The target was the Vps52 C-terminal domain-containing protein from Saprolegniaceae.

Target sequence: MDDEASGATILNGLAALRDGLVLLLEKLSEVHKNSKDKCVFLINNYDLVTSVVTERKITSDETAKFDELLMGQRDKFVEEELVTWYGPLITFVQQTEARGVAPDGAKVDRITKDFNANWKSGIDKMNGNVMKFFSNFRNGMEILKQVLTQLLLYYTRFLELGKKAGRATTEIVTTQEILYEIKKYSRSF

Starting minibinder sequence: KEELKKFAEKFEGFSKNPKDIEELLKQLEELIEKPEDEDNEDFYDKIAKVLIELYLDYVFDILD

The two are predicted to dock like this:
Amino acid sequence: MDDEASGATILNGLAALRDGLVLLLEKLSEVHKNSKDKCVFLINNYDLVTSVVTERKITSDETAKFDELLMGQRDKFVEEELVTWYGPLITFVQQTEARGVAPDGAKVDRITKDFNANWKSGIDKMNGNVMKFFSNFRNGMEILKQVLTQLLLYYTRFLELGKKAGRATTEIVTTQEILYEIKKYSRSF
Amino acid sequence: KEELKKFAEKFEGFSKNPKDIEELLKQLEELIEKPEDEDNEDFYDKIAKVLIELYLDYVFDILD
């Protein structure tokens, strides 16, 4: 048997084992009844794989595959966590932008009032959840950074829609205020 | 638990044959296809870690 044929057989076996592992992890995640908890399970396990491979300084198709899986689940978790605490704002932004309609000024006013009252509490709760769910500190801080960055981006888009609806007020929480509050939760922001 | 040890022993014997690895993975899938309830979350976390350790051992044998 030629060495390249033997090498290809071994690499095919490794790929089959990876695909089987991924399938089994997905099935194990189904013990969790909601989508966010499934994401947390998968993130922690994919992060374990990528962390160990990175510590051993191995770069391969296997590393790239698990990095892709990890990022996909992080993206999903981040969106679901934001919707949990900022759903009305996020839904309004997404629907208004997708439909291309003039922003509903009454909804802008209502969402602004709710955001002004609750925005600090939502950040505190998202930080608490990330700290609770993700035991690897580096992984948790990267996820927290992603969550808070996406909140700021959604809020910026919301402010743009508010301008289009003619709803600029002096009672608007500024992005600078949000950035200042975010610094309380991360040394690297 | 005895099933996981049995599969681990098969895994070491199968590391050089992809078809046997696929059969082992199918057997593990059937074992865990019906998770009972949330009271077993610690058990399923431990299964996931064992599976990852077996996978990483194989990776390091091949790529190291």

All structures, and all judgments of whether an edit strengthened, weakened or preserved binding, were computed rather than measured.

The first design changed the binder's proline 18 to leucine, glutamate 22 to isoleucine and glutamate 36 to isoleucine. With these edits applied, predicted binding was greatly enhanced. In the binder's second helix, Leu18 kept the proline's contact with target Gly13 but not with Thr9, while Ile22 added Gly13 to an existing contact with Ala16. In the following loop, Glu36 had found no lasting partner, whereas Ile36 lay against target Lys27, Leu28 and Val31. Binder Ile32 also gained a backbone hydrogen bond to Lys27, although some packing by the third helix was lost. Replacing charges with hydrocarbon plausibly suited this largely nonpolar surface, but no single edit could be credited. All three entered the working design.

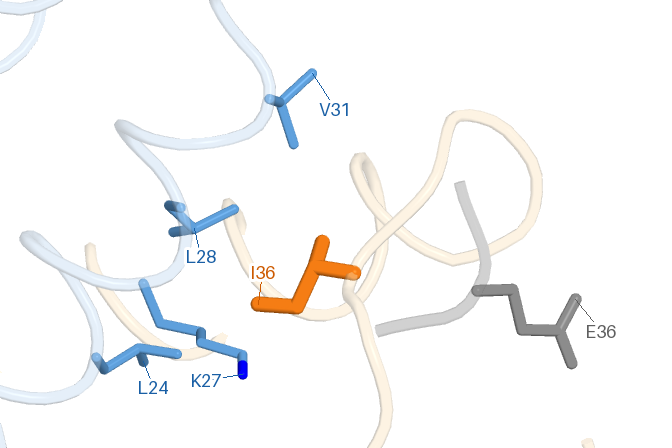
Glutamate 36 to isoleucine near target Leu24, Lys27, Leu28 and Val31, with the old binder laid onto the new pose, the old side chain gray, the new one orange and target residues blue. Each close-up shows one of several predicted models, with close polar atoms joined by dashes; the text follows the consensus of the predictions, so the two can differ.

The next design changed glutamate 41 to phenylalanine, in the third helix. The predicted effect on affinity was beneficial. The glutamate had touched target Val31; the ring kept that contact and also reached Leu28 and the target's own Phe41. An aromatic side chain probably covered this hydrophobic patch better than a carboxylate, which is costly to withdraw from water. The edit was carried forward.

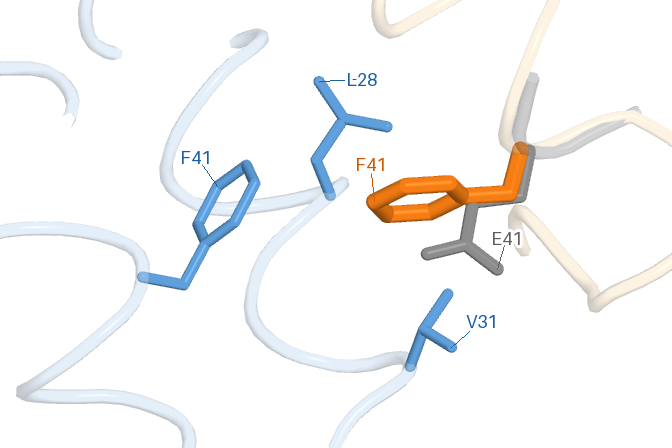
Glutamate 41 to phenylalanine, with target Leu28, Val31 and Phe41.

Glutamate 33 to aspartate, valine 50 to phenylalanine and aspartate 64 to glycine were applied together, and were predicted to disfavor binding. Position 33 only grazed target Lys27 in either form, and position 50 had no persistent contact. The clearest change was at the binder's C-terminus, where glycine gave up the salt bridge from Asp64 to target Arg56 and most of the packing against Ile58. Binder Ile36 also left target Val31. The missing charge pair was a plausible cause, though not an isolated one, and the edits were discarded.

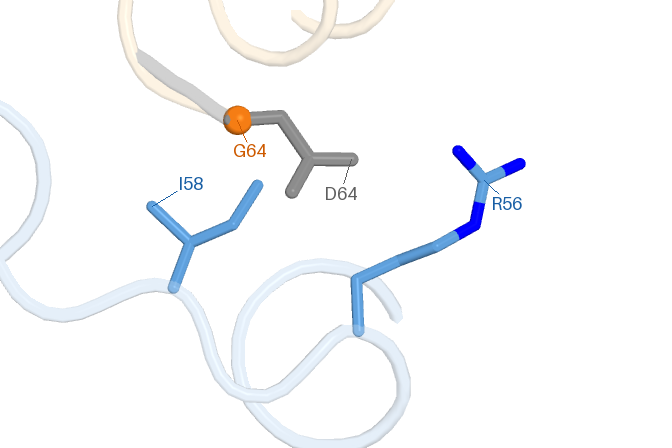
Aspartate 64 to glycine, with target Arg56 and Ile58.

For the isoleucine 32 to valine variant, modelled binding seemed weaker than for the working design. From the second helix, Ile32 had rested on target Leu23, Leu24 and Lys27, with its backbone hydrogen-bonded to the lysine. Valine, one carbon smaller, merely brushed Lys27, and the contact between binder Ile36 and target Val31 lapsed. The site apparently needed the longer reach, so isoleucine stayed.

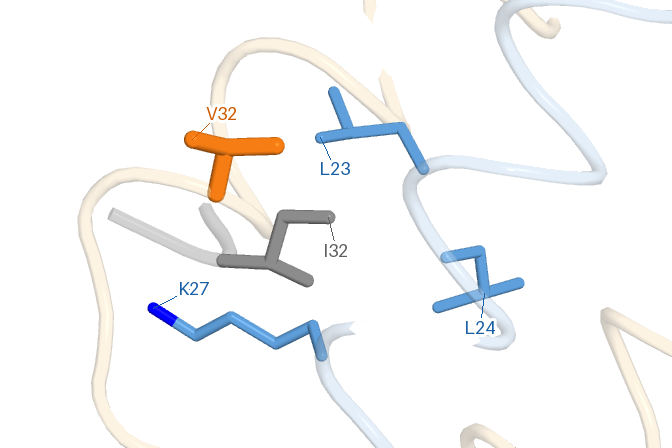
Isoleucine 32 to valine, with target Leu23, Leu24 and Lys27.

With lysine 49 changed to histidine in the third helix, binding was expected to be reduced. Both residues hydrogen-bonded to target Asn45, but only lysine also packed against Leu48. Its flexible hydrocarbon stem probably supplied a nonpolar contact that the compact ring could not. Lysine was retained.

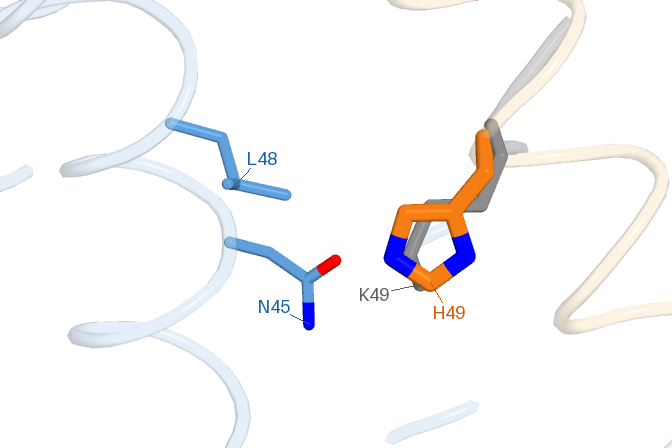
Lysine 49 to histidine, with target Asn45 and Leu48.

Changing glutamate 29 to arginine, in the second helix, had no appreciable effect on predicted affinity. Either side chain leaned on target Leu23, which suggested that the carbon stem mattered more than the sign of the charge. Binder Ile36 again lost target Val31, this time without evident cost. The working design kept its glutamate.

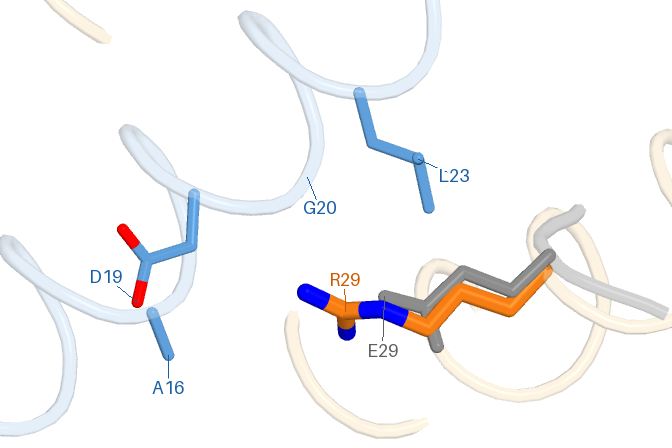
Glutamate 29 to arginine, with target Ala16, Asp19, Gly20 and Leu23.

Applied to the working design, tyrosine 55 to isoleucine strongly disfavored binding in the model. From the third helix, the tyrosine had nestled among target Leu14, Leu17, Arg18, Val49, Glu62 and Phe66, and hydrogen-bonded to Glu62. Isoleucine reached only Leu17 and Leu21. Binder Tyr58 and Ile62 picked up Leu14, but second-helix contacts with target Ala16 and Leu23 fell away. Hydrophobicity alone was apparently insufficient in a pocket suited to a broad ring with a polar tip. The edit was rejected.

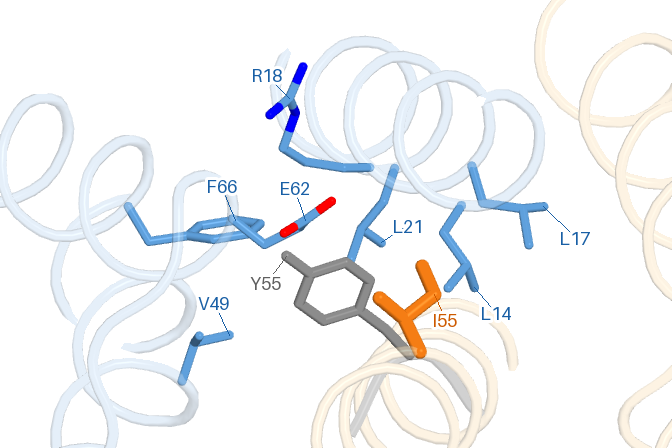
Tyrosine 55 to isoleucine, with target Leu14, Leu17, Arg18, Leu21, Val49, Glu62 and Phe66.

Predicted binding strength for the isoleucine 47 to leucine variant was lower than for the working design. Both isomers packed against target Leu24 from the third helix, so the local contact did not explain the result. Elsewhere, binder Ile22 lost target Ala16 and Ile32 lost its packing on Lys27, perhaps because the altered branching shifted the helices. Isoleucine was kept.

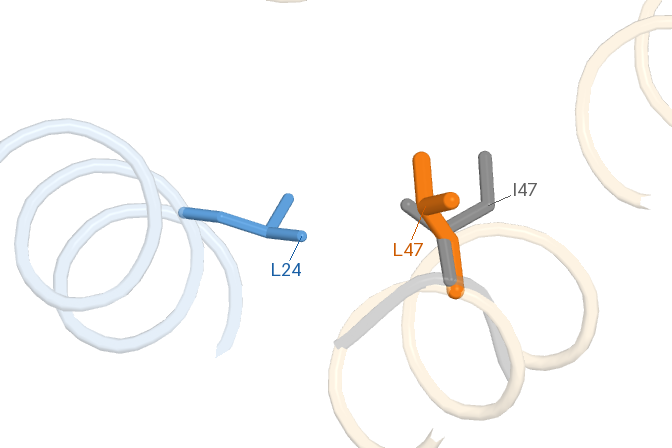
Isoleucine 47 to leucine, with target Leu24.

With glutamate 29 to tyrosine, tyrosine 44 to alanine and tyrosine 58 to glutamine combined, computed binding was greatly reduced. Tyr29 failed to hold the contact with target Leu23. In the third helix, Tyr44 had covered target Leu24 and Leu28, whereas alanine scarcely reached Leu28. Position 58 was only lightly engaged before or after. Other contacts rearranged, with gains at target Leu14 and Lys27 and losses at Ala16, Leu23 and Val31. Removing the ring at 44 was a likely contributor, but the effects could not be separated. None of the edits was adopted.

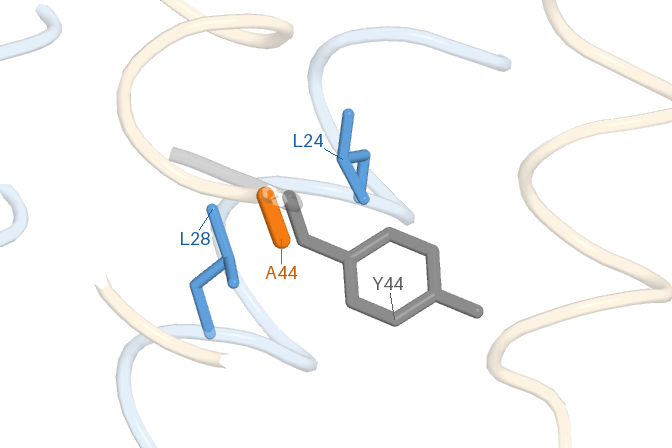
Tyrosine 44 to alanine, with target Leu24 and Leu28.

Another design joined glutamate 29 to tyrosine with aspartate 39 to methionine and leucine 51 to serine. The expected effect on affinity was severely detrimental. Here Tyr29 touched target Leu23 and Lys27, while loop position 39 stayed unengaged. Leu51 had packed on target Leu21 from the third helix, but serine only skimmed Leu21 and Leu24. Binder Ile32 and Ile36 also lost contacts with target leucines. A small polar residue amid these leucines may have loosened the interface, although it was not tested alone. The set was dropped.

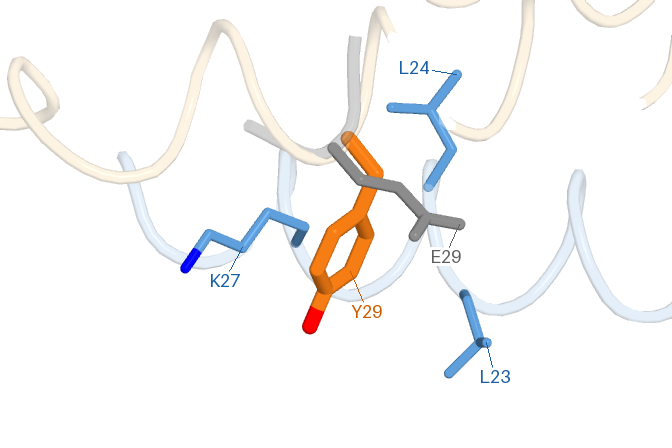
Glutamate 29 to tyrosine near target Leu23, Leu24 and Lys27, with the old binder laid onto the new pose.

On its own, leucine 51 to valine was predicted to disfavor binding. Valine still met target Leu21, but the second helix resettled, gaining contacts with target Thr9 and Leu17 and losing others with Ala16 and Leu23. Together with the serine design, this suggested that leucine's bulk helped to seat the helices. Leucine remained.

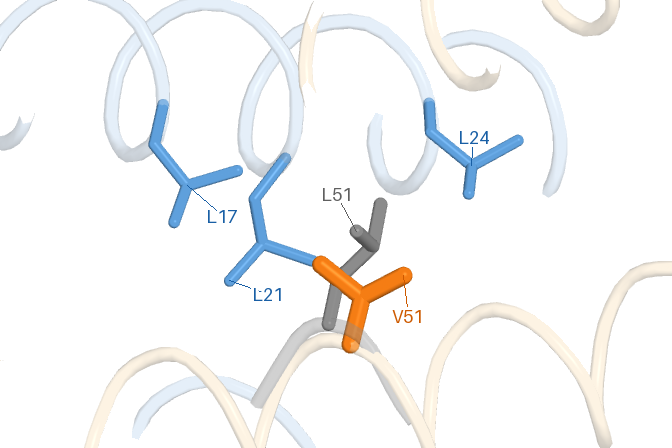
Leucine 51 to valine, with target Leu17, Leu21 and Leu24.

For the alanine 48 to glycine variant, computed binding fell below that of the working design. The alanine methyl had packed against target Leu24, whereas glycine hardly touched Leu21 or Leu24, and binder Ile36 lost target Val31. Glycine probably left a small gap, and may also have made the third helix less stable. Alanine was preserved.

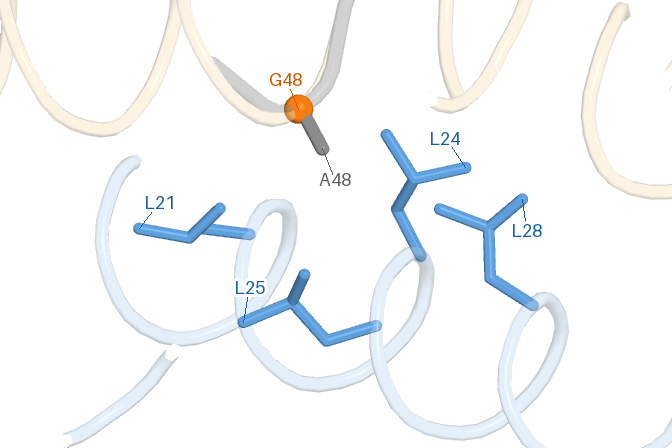
Alanine 48 to glycine, with target Leu21, Leu24, Leu25 and Leu28.

With leucine 63 changed to serine, at the end of the third helix, predicted binding was weakened. Leucine had lain against target Glu62, while serine touched Ile58 instead. The neighboring salt bridge from binder Asp64 to target Arg56 disappeared, as did distant contacts with target Ala16 and Val31. The larger side chain may have held the terminus in position, and it was kept.

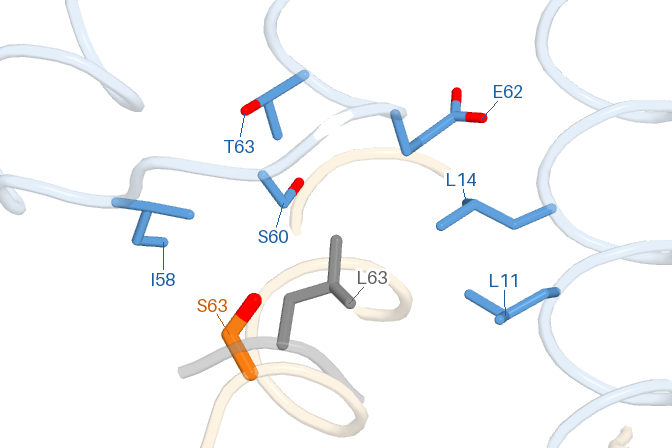
Leucine 63 to serine, with target Leu11, Leu14, Ile58, Ser60, Glu62 and Thr63.

Glutamate 29 to tyrosine, glutamate 33 to aspartate and aspartate 39 to methionine were then combined, with a detrimental effect on modelled affinity. Tyr29 met target Gly20 in place of Leu23, position 33 still grazed Lys27, and position 39 remained unengaged. Binder Tyr44 and Ile47 both lost target Leu24. Tyr29 had behaved differently in each design containing it, which suggested that it lacked a well-defined site, but its own effect was never isolated. These edits were not retained.

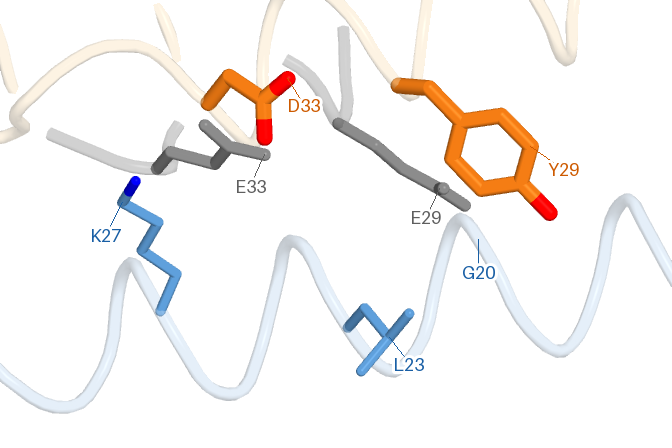
Glutamate 29 to tyrosine and glutamate 33 to aspartate, with target Gly20, Leu23 and Lys27.

Applied to the working design, aspartate 45 to phenylalanine was predicted to be about neutral for binding. From the third helix, aspartate had barely reached target Leu28 and Phe41, whereas the ring packed against both and against Asn45. However, binder Lys49 lost its hydrogen bond to Asn45 and its contact with Leu48, and Ile36 lost target Val31. The gains and losses seemed to cancel, and aspartate stayed.

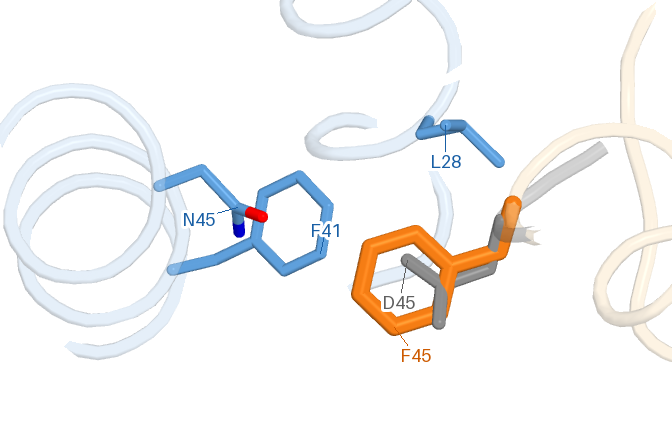
Aspartate 45 to phenylalanine, with target Leu28, Phe41 and Asn45.

The best design overall carried Leu18, Ile22, Ile36 and Phe41. It had a confidently modelled interface and was predicted to bind far better than the starting minibinder.

Final sequence: KEELKKFAEKFEGFSKNLKDIIELLKQLEELIEKPIDEDNFDFYDKIAKVLIELYLDYVFDILD

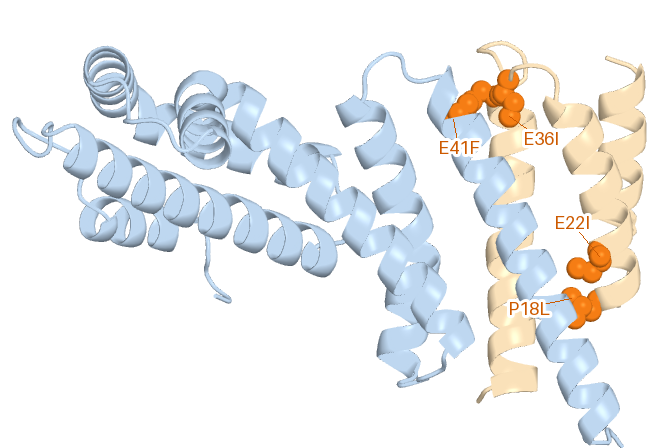
The whole final complex, with the target pale blue, the binder pale orange and side chains that differ from the start as orange spheres.

The predictions favored a binder that covered the target's leucine-rich helical face with closely fitted nonpolar side chains. Binder Leu18, Ile22 and Ile36 were favored as a group, and an aromatic ring at 41 suited the patch formed by target Leu28, Val31 and Phe41. Along the middle, the preferred residues were isoleucine at 32 and 47, alanine at 48 and leucine at 51, probably with a large ring at 44. Tyrosine at 55 was the clearest single requirement, filling a pocket while hydrogen-bonding to target Glu62. Lysine at 49 combined a hydrogen bond with packing, and leucine at 63 appeared to support the salt bridge from Asp64 to target Arg56. Position 29 accepted a long side chain of either charge. The models argued against shrinking or reshaping the fitted side chains, and offered no reward for added bulk that displaced a neighbor's contacts.